# Fitting a nanobody to a bacterial UPF0235 protein

A surface that mixes nonpolar side chains with acidic ones poses a chemical problem: a binder must cover the former without leaving the latter short of polar partners. Here that surface belonged to the bacterial UPF0235 protein LEP1GSC192_0262, and the binder was a nanobody. All structures and binding effects were computed, and none was tested experimentally.

Target sequence: MPGRSAVKIQIRVKPNSKKPSVTKGEDGVWVIAVKEPAIEGKANDAVVRAVAEEFGLAPSKVKILKGEKSKLKLLEVYD

Starting nanobody: QVQLVETGGGLVQPGGSLRLSCTASGFTFSKKAMTWYRQAPGKQRELVAVIASSGGIINYTDSVRGRFTISRDNTKNMVYLQMNSLKPEDTAVYYCNVISNSSWGQGTQVTVSS

Backbone model:
């Protein structure tokens, strides 16, 4: 069966950044810097869009599985 | 039309190394994540590794973490899989793909004989 797997990635969010970026942190966990504040889900929405763009997918293909209220998040990307 | 060509497979002894290459065309390579999958006889195709479009975000299935390295060259539209410390259980046909694409190339056979 030609399967599409959900890809799980762990990332760290840096809200309120002057320059959006995607960089590798010292602990090996990828850091996604977004301009948006960590309020009312704004940073979460920005992280979803940033990851979707990195993968070349629509944002609807990216979900936060764990850490919705945490800087350390587990995301699922539907391949 | 997406086209994917895998090369670099072969027969190797346990503990050996191989480097797989994938040439991709028919889409904007630099804007899409790329994957490696493998399929052993009688088993379902499974994800091995993924690399985001910029080469930034990378992940591996647990059984290959620390032994395999995915990389990409966006100037050449190529993705690679460096496979070290190969084990018999790594024996499979290996396929690259672009994310969300439902078509597969012919793959490249990796055989690790004990």
């Amino acid at each position: 069966m030609p399967g599409r797997s959900a890809v799980k990635i762990q990332i760290r969010v840096k809200p309120n950044s002057k320059k959006p970026s995607v960089t590798k942190g010292e602990d090996g966990v990828w850091v996604i810097a977004v301009k948006e504040p960590a309020i009312e889900g704004k940073a979460n929405d920005a992280v979803v869009r940033a990851v979707a763009e990195e993968f070349g997918l629509a944002p609807s293909k990216v979900k936060i599985l764990k850490g919705e209220k945490s800087k350390l998040k587990l995301l699922e990307v539907y391949d | 039309q997406v086209q994917l060509v895998e090369t670099g497979g072969g027969l190797v002894q346990p503990g050996g190394s191989l480097r797989l290459s994938c040439t991709a065309s028919g889409f904007t390579f630099s804007k899409k994540a790329m994957t490696w999958y493998r399929q052993a006889p009688g088993k379902q195709r499974e994800l091995v590794a993924v690399i985001a479009s910029s080469g930034g975000i990378i992940n591996y299935t647990d059984s290959v973490r620390g032994r395999f390295t995915i990389s990409r060259d966006n100037t050449k539209n190529m993705v690679y899989l460096q496979m070290n410390s190969l084990k018999p259980e790594d024996t499979a046909v290996y396929y690259c793909n672009v994310i969300s694409n439902s078509s597969w190339g012919q793959g490249t056979q990796v055989t690790v004989s004990s």

Numbering runs sequentially along each chain and follows no antibody scheme. Every substitution was made in the binder, on the best design so far, called the incumbent.

## 1. p.Ser53Ala

Ser53, in CDR2, hydrogen-bonded to the backbone of target Glu54 through both its hydroxyl and its main chain. With p.Ser53Ala, predicted target engagement was comparable to the incumbent's, and the starting design stayed. Alanine kept the main-chain bond, suggesting that the hydroxyl added little.

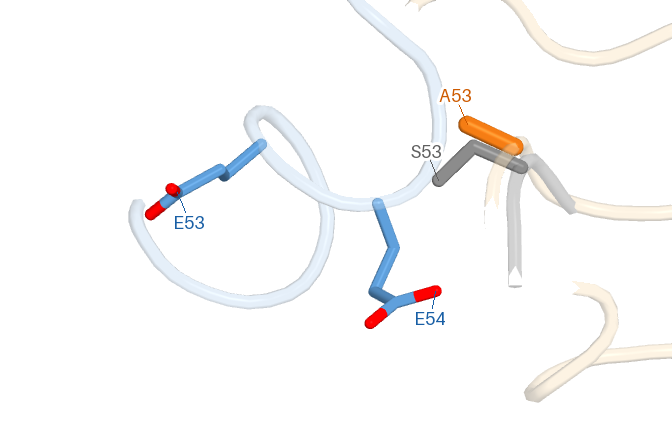
p.Ser53Ala beside target Glu53 and Glu54, with the old side chain gray, the new one orange and target residues blue. In every panel, a dashed line is a polar contact in that particular model; only those that persist from model to model count as bonds in the text.

## 2. p.Ser54Lys, p.Gly56Leu, p.Ile99Asn and p.Ser102Glu

In CDR2, Ser54 hydrogen-bonded to target Glu54, and the Gly56 backbone to target Trp30. In CDR3, Ile99 lay against target Phe55, Leu57 and Asp79, while Ser102 grazed target Arg4.

Set against the incumbent, this variant was a much weaker predicted binder and was dropped. Leu56 reached target Val22 and Trp30, but Lys54 lost the hydrogen bond and Glu102 made little contact. Asn99 bonded to the target Phe55 backbone, yet placing an amide in nonpolar surroundings may have been costly.

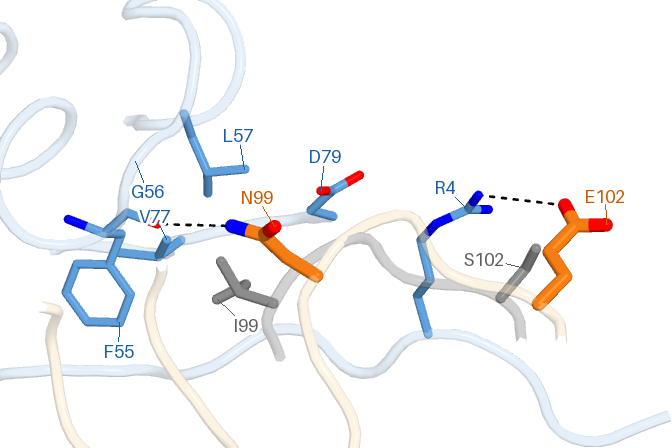
p.Ile99Asn and p.Ser102Glu with target Arg4, Phe55, Leu57 and Asp79.

## 3. p.Ala33Leu, p.Ala52Thr, p.Asn59Tyr and p.Ser100Thr

Ala33 in CDR1 and Ala52 in CDR2 both rested on target Phe55, with Ala33 also bonding to its backbone and Ala52 touching target Glu54. Asn59 bonded to the target Lys8 backbone, and the Ser100 backbone to target Asp79.

This variant was expected to bind far less avidly than the incumbent and was discarded. No reliable binding arrangement emerged. Enlarging closely packed alanines might have crowded the interface, though no single substitution could be blamed.

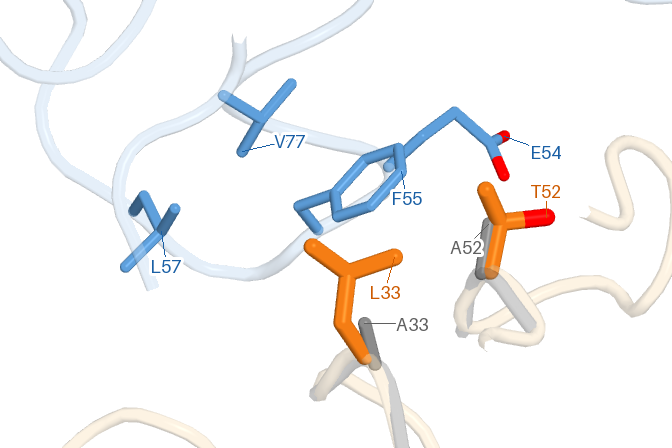
p.Ala33Leu and p.Ala52Thr overlaid on the earlier design's pose, near target Glu54, Phe55, Leu57 and Val77.

## 4. p.Ala52Lys

The Ala52 methyl group sat against target Glu54 and Phe55. The p.Ala52Lys variant was predicted to associate far less readily, so the incumbent remained. Its placement on the target was uncertain. Lysine could in principle pair with glutamate, but there was probably no room for so long a side chain.

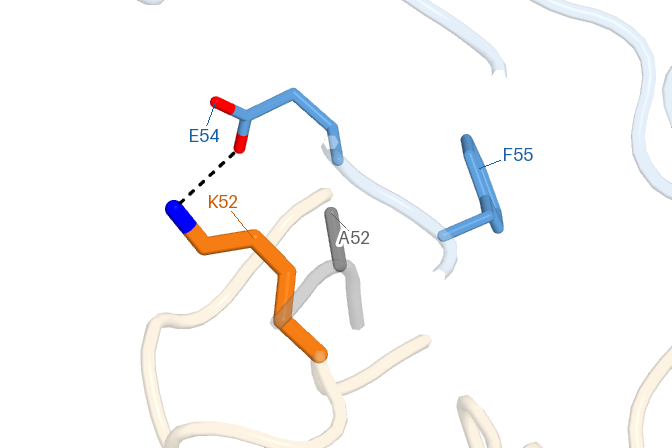
p.Ala52Lys with target Glu54 and Phe55.

## 5. p.Gly56Lys

Binder Gly56 offered target Trp30 only a backbone hydrogen bond. With p.Gly56Lys, predicted affinity climbed, and this variant became the incumbent.

Lys56 lay along target Val22 and Trp30 and hydrogen-bonded to the Val22 backbone. Its hydrocarbon stem plausibly covered surface that glycine had left bare, outweighing the lost Trp30 bond and lost packing between binder Lys32 and target Gly56.

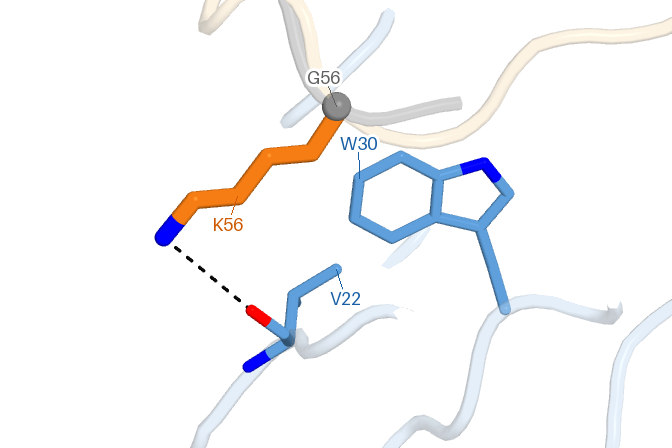
p.Gly56Lys with target Val22 and Trp30.

## 6. p.Ala52Gly

Ala52 still touched target Glu54 and Phe55. The modeled effect of p.Ala52Gly on engagement was a large improvement over the incumbent, and it was carried forward.

Glycine itself made scant contact, but the backbones of binder Ser53, Ser54 and Lys56 gained hydrogen bonds to target Glu54. Binder Lys56 and Asn59 lost their bonds to the target backbone. Removing the methyl group probably let CDR2 close around the glutamate, whose carboxylate suits backbone NH donors.

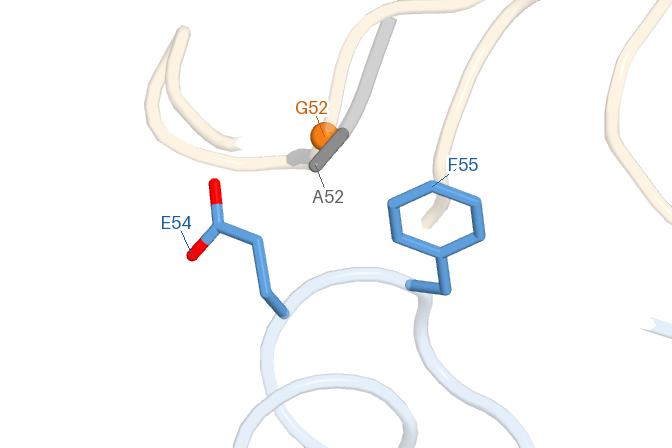
p.Ala52Gly with target Glu54 and Phe55.

## 7. p.Ser53Lys, p.Lys56Asp, p.Ser100Ala and p.Asn101Asp

Ser53 and Lys56 both bonded to target Glu54, and Lys56 also covered target Val22 and Trp30. In CDR3, the Ser100 backbone bonded to target Asp79, which Asn101 only brushed.

This variant was a stronger predicted binder than the incumbent and replaced it. Lys53 formed a salt bridge with target Glu53. Asp56 kept the Val22 and Trp30 packing and its backbone bond, despite bringing negative charge near target Glu54. Ala100 lost the Asp79 bond, the Asp101 backbone bonded to target Arg4, and binder framework residues Tyr37 and Gln44 gained contacts with the target's N-terminal segment. The salt bridge may have helped, but its contribution was not isolated.

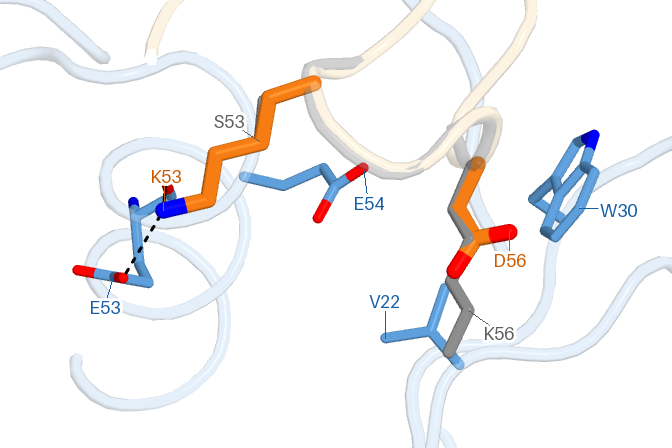
p.Lys56Asp and p.Ser53Lys with target Val22, Trp30, Glu53 and Glu54.

## 8. p.Lys53Arg, p.Ser54Thr, p.Asn59Leu and p.Asp101Lys

Lys53 and Ser54 held target Glu53 and Glu54. Asn59 touched target Ile9 and bonded to the Gln10 backbone, while Asp101 bonded to target Arg4.

The variant was predicted to bind much less avidly than the incumbent and was set aside. Arg53 and Thr54 preserved most of their predecessors' interactions. Leu59, however, could not make the Gln10 bond, Lys101 lost Arg4, and the recently gained framework contacts disappeared. These losses seemed the likelier cause.

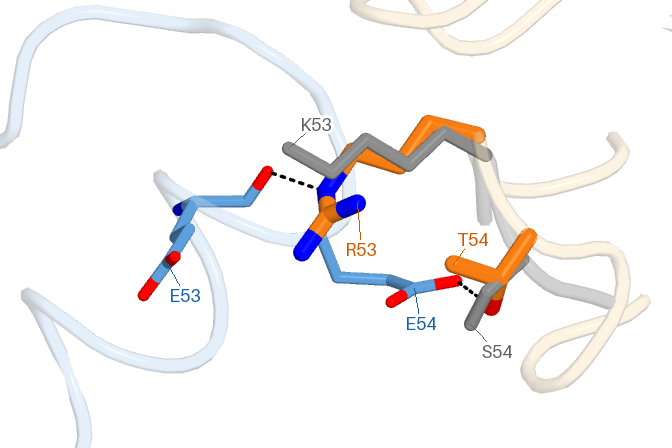
p.Lys53Arg and p.Ser54Thr with target Glu53 and Glu54.

## 9. p.Ile58Val

Ile58, in CDR2, leaned on target Trp30. With p.Ile58Val, modeled association was far poorer than the incumbent's, so isoleucine stayed.

The shorter valine scarcely reached the tryptophan, and some N-terminal framework contacts vanished. Although binder Ile57 picked up Trp30, the extra carbon at position 58 apparently mattered for seating the binder.

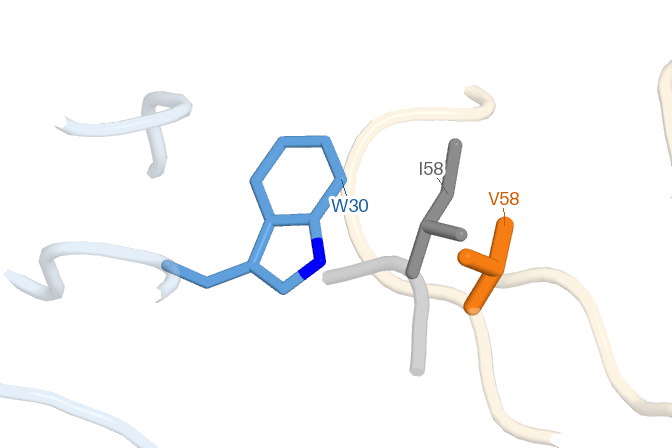
p.Ile58Val with target Trp30.

## 10. p.Lys31Gly

Lys31, in CDR1, only skimmed target Phe55 and Gly56. With p.Lys31Gly, predicted affinity was essentially preserved, and the incumbent was retained. Glycine was equally peripheral, suggesting that the lysine side chain did little.

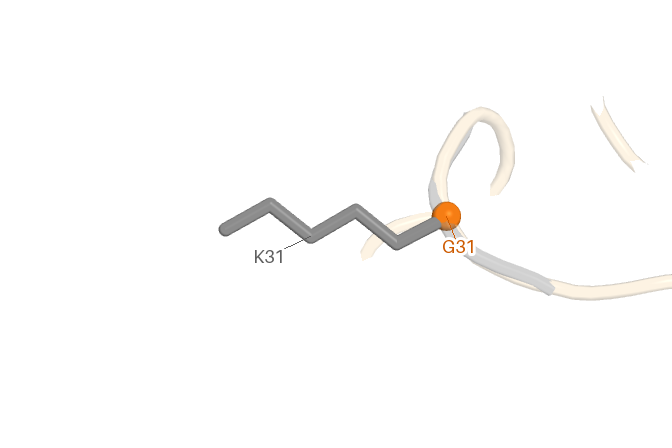
p.Lys31Gly, with no target residue near enough to draw.

## 11. p.Ser54Leu, p.Gly55Ala, p.Asp56Arg and p.Asn59Gly

In CDR2, Ser54 and Asp56 bonded to target Glu54, with Gly55 making slight contact between them. Asn59 met target Ile9 and Gln10.

Predicted engagement was sharply reduced relative to the incumbent, and the variant was dropped. Arg56 formed a salt bridge with target Glu54, but Leu54 and Gly59 lost their hydrogen bonds and Ala55 made no lasting contact. The binder shifted, breaking bonds from its Lys32 and Ala33 to the target backbone. Attractive charge pairing apparently could not offset the disrupted network.

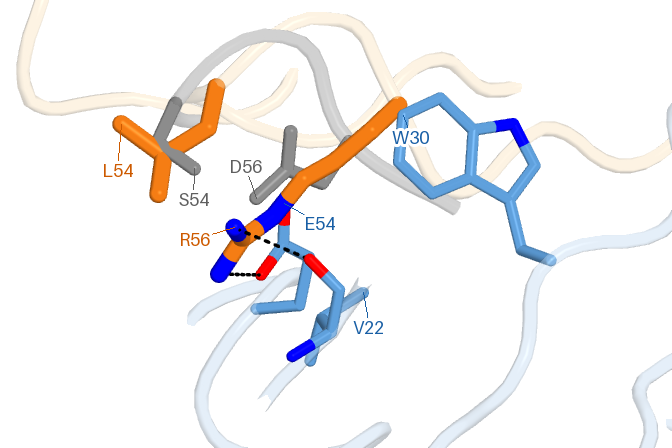
p.Asp56Arg and p.Ser54Leu with target Val22, Trp30 and Glu54.

## 12. p.Lys31Gln

Lys31 remained on the fringe of target Phe55 and Gly56. The p.Lys31Gln variant was a roughly equivalent predicted binder and did not displace the incumbent. Glutamine stayed on that fringe, and a new bond from binder Gln44 to the target Arg4 backbone brought no evident benefit.

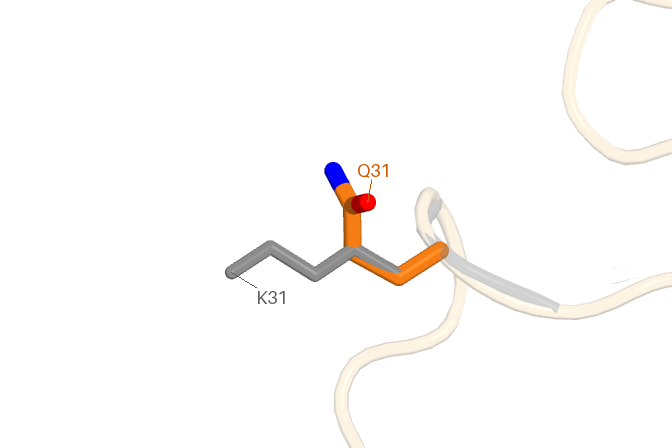
p.Lys31Gln, with no target residue within drawing range.

## 13. p.Lys31Ser, p.Ile58Phe, p.Ile99Leu and p.Ala100Pro

Lys31 and Ala100 made only light contacts. Ile58 touched target Trp30, and Ile99 nestled among target Val7, Phe55, Leu57 and Val77.

This variant was expected to bind far less avidly than the incumbent and was not kept. Ser31 lost contact, Phe58 still touched target Trp30, and Pro100 met target Leu57. Leu99 retained only Phe55 from the nonpolar cluster, and the CDR1 bonds to the target backbone broke. Leucine's different branching or proline's rigidity may have spoiled the fit.

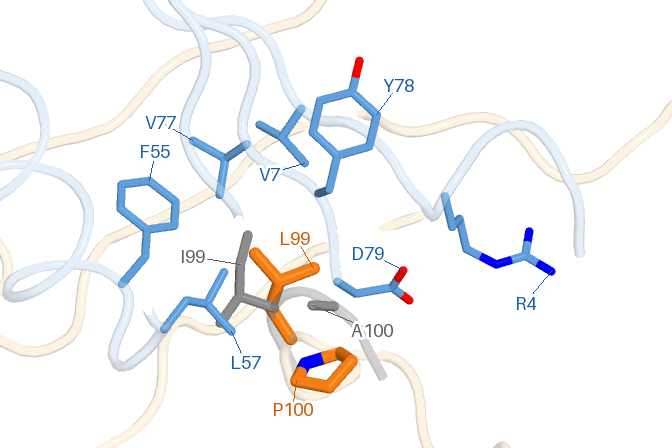
p.Ile99Leu and p.Ala100Pro with target residues including Val7, Phe55, Leu57, Val77 and Asp79.

## 14. p.Val50Leu, p.Gly52Asp, p.Gly55Asp and p.Asp56Thr

Val50 covered target Val7 and Phe55. Gly52 and Gly55 lay lightly beside target Glu54, to which the Asp56 backbone bonded.

The variant was predicted to associate much less readily, leaving the incumbent in place. Leu50 kept its partners and Asp55 grazed target Lys24, while Thr56 traded the Glu54 bond for one to target Trp30. Asp52 put bulk and negative charge against target Glu54, a plausible contributor to the decline.

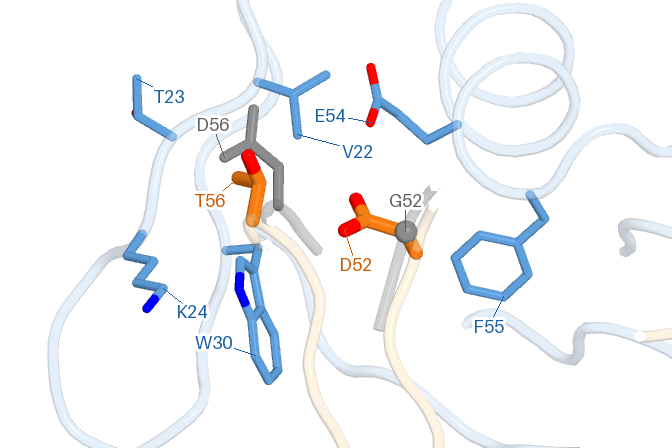
p.Asp56Thr and p.Gly52Asp with target residues including Val22, Trp30, Glu54 and Phe55.

## 15. p.Lys32Gly, p.Lys53Arg, p.Asn59Ile and p.Ile99Val

Lys32 and Asn59 bonded to the backbones of target Gly56 and Gln10, respectively. Lys53 paired with target Glu53, and Ile99 filled the nonpolar cluster.

With these substitutions, predicted affinity fell far below the incumbent's, and the variant was discarded. No dependable complex was obtained, so there were no contacts to interpret. Disturbing several anchors together may have been too much.

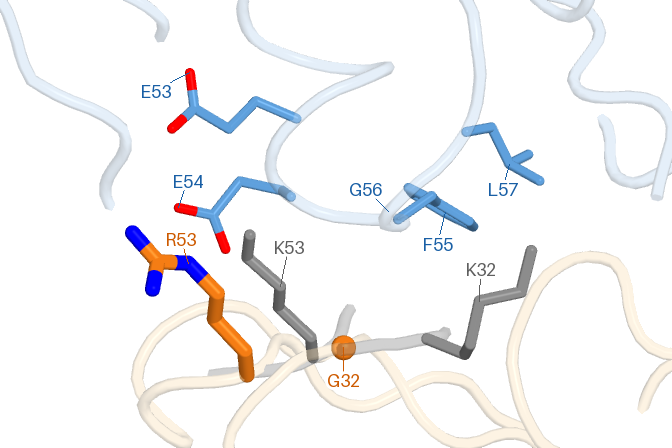
p.Lys53Arg and p.Lys32Gly with target Glu53 through Leu57.

## 16. p.Asn97Thr

Asn97, at the base of CDR3, just brushed target Arg4. With p.Asn97Thr, predicted engagement was reduced relative to the incumbent, so asparagine stayed.

Threonine made no steady contact, and binder Gln44 and Arg45 lost their packing against target Arg4. The effect was probably indirect, since the residue's own contacts did not explain it.

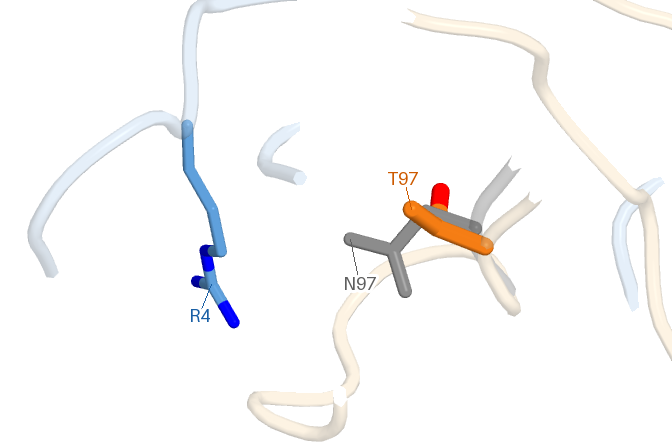
p.Asn97Thr with target Arg4.

## The resulting design and the target's preferences

The best design was variant 7, carrying p.Ala52Gly, p.Ser53Lys, p.Gly56Asp, p.Ser100Ala and p.Asn101Asp. Its interface was confidently modeled, and it was predicted to bind far better than the start.

Final nanobody: QVQLVETGGGLVQPGGSLRLSCTASGFTFSKKAMTWYRQAPGKQRELVAVIGKSGDIINYTDSVRGRFTISRDNTKNMVYLQMNSLKPEDTAVYYCNVIADSSWGQGTQVTVSS

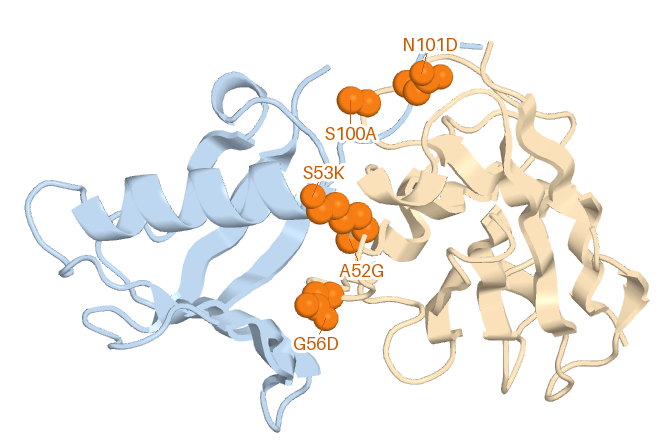
The final complex, with the target pale blue, the binder pale orange and side chains differing from the start shown as orange spheres.

The predictions favored a CDR2 that cradled target Glu54 with hydrogen bonds. The clearest requirement was glycine at binder position 52, with Ser54 donating a bond and Lys53 reaching target Glu53. At binder position 56, a side chain covering target Val22 and Trp30 appeared useful, and either charge occurred in an improved design.

Nonpolar contact came from binder Ala33, Val50, Ile57 and Ile99 around target Phe55, and from Ile58 on target Trp30. Binder Lys32, Ala33 and Asn59 bonded to the target backbone, while framework residues and Asp101 held the target's N-terminal segment. Binder position 31 tolerated both glycine and glutamine.

The predictions argued against bulk at binder position 52, shortening Ile58, or exchanging Asn97 for threonine. Replacing Ser54, Asn59 or Ile99 also looked risky, although each was changed only alongside other substitutions.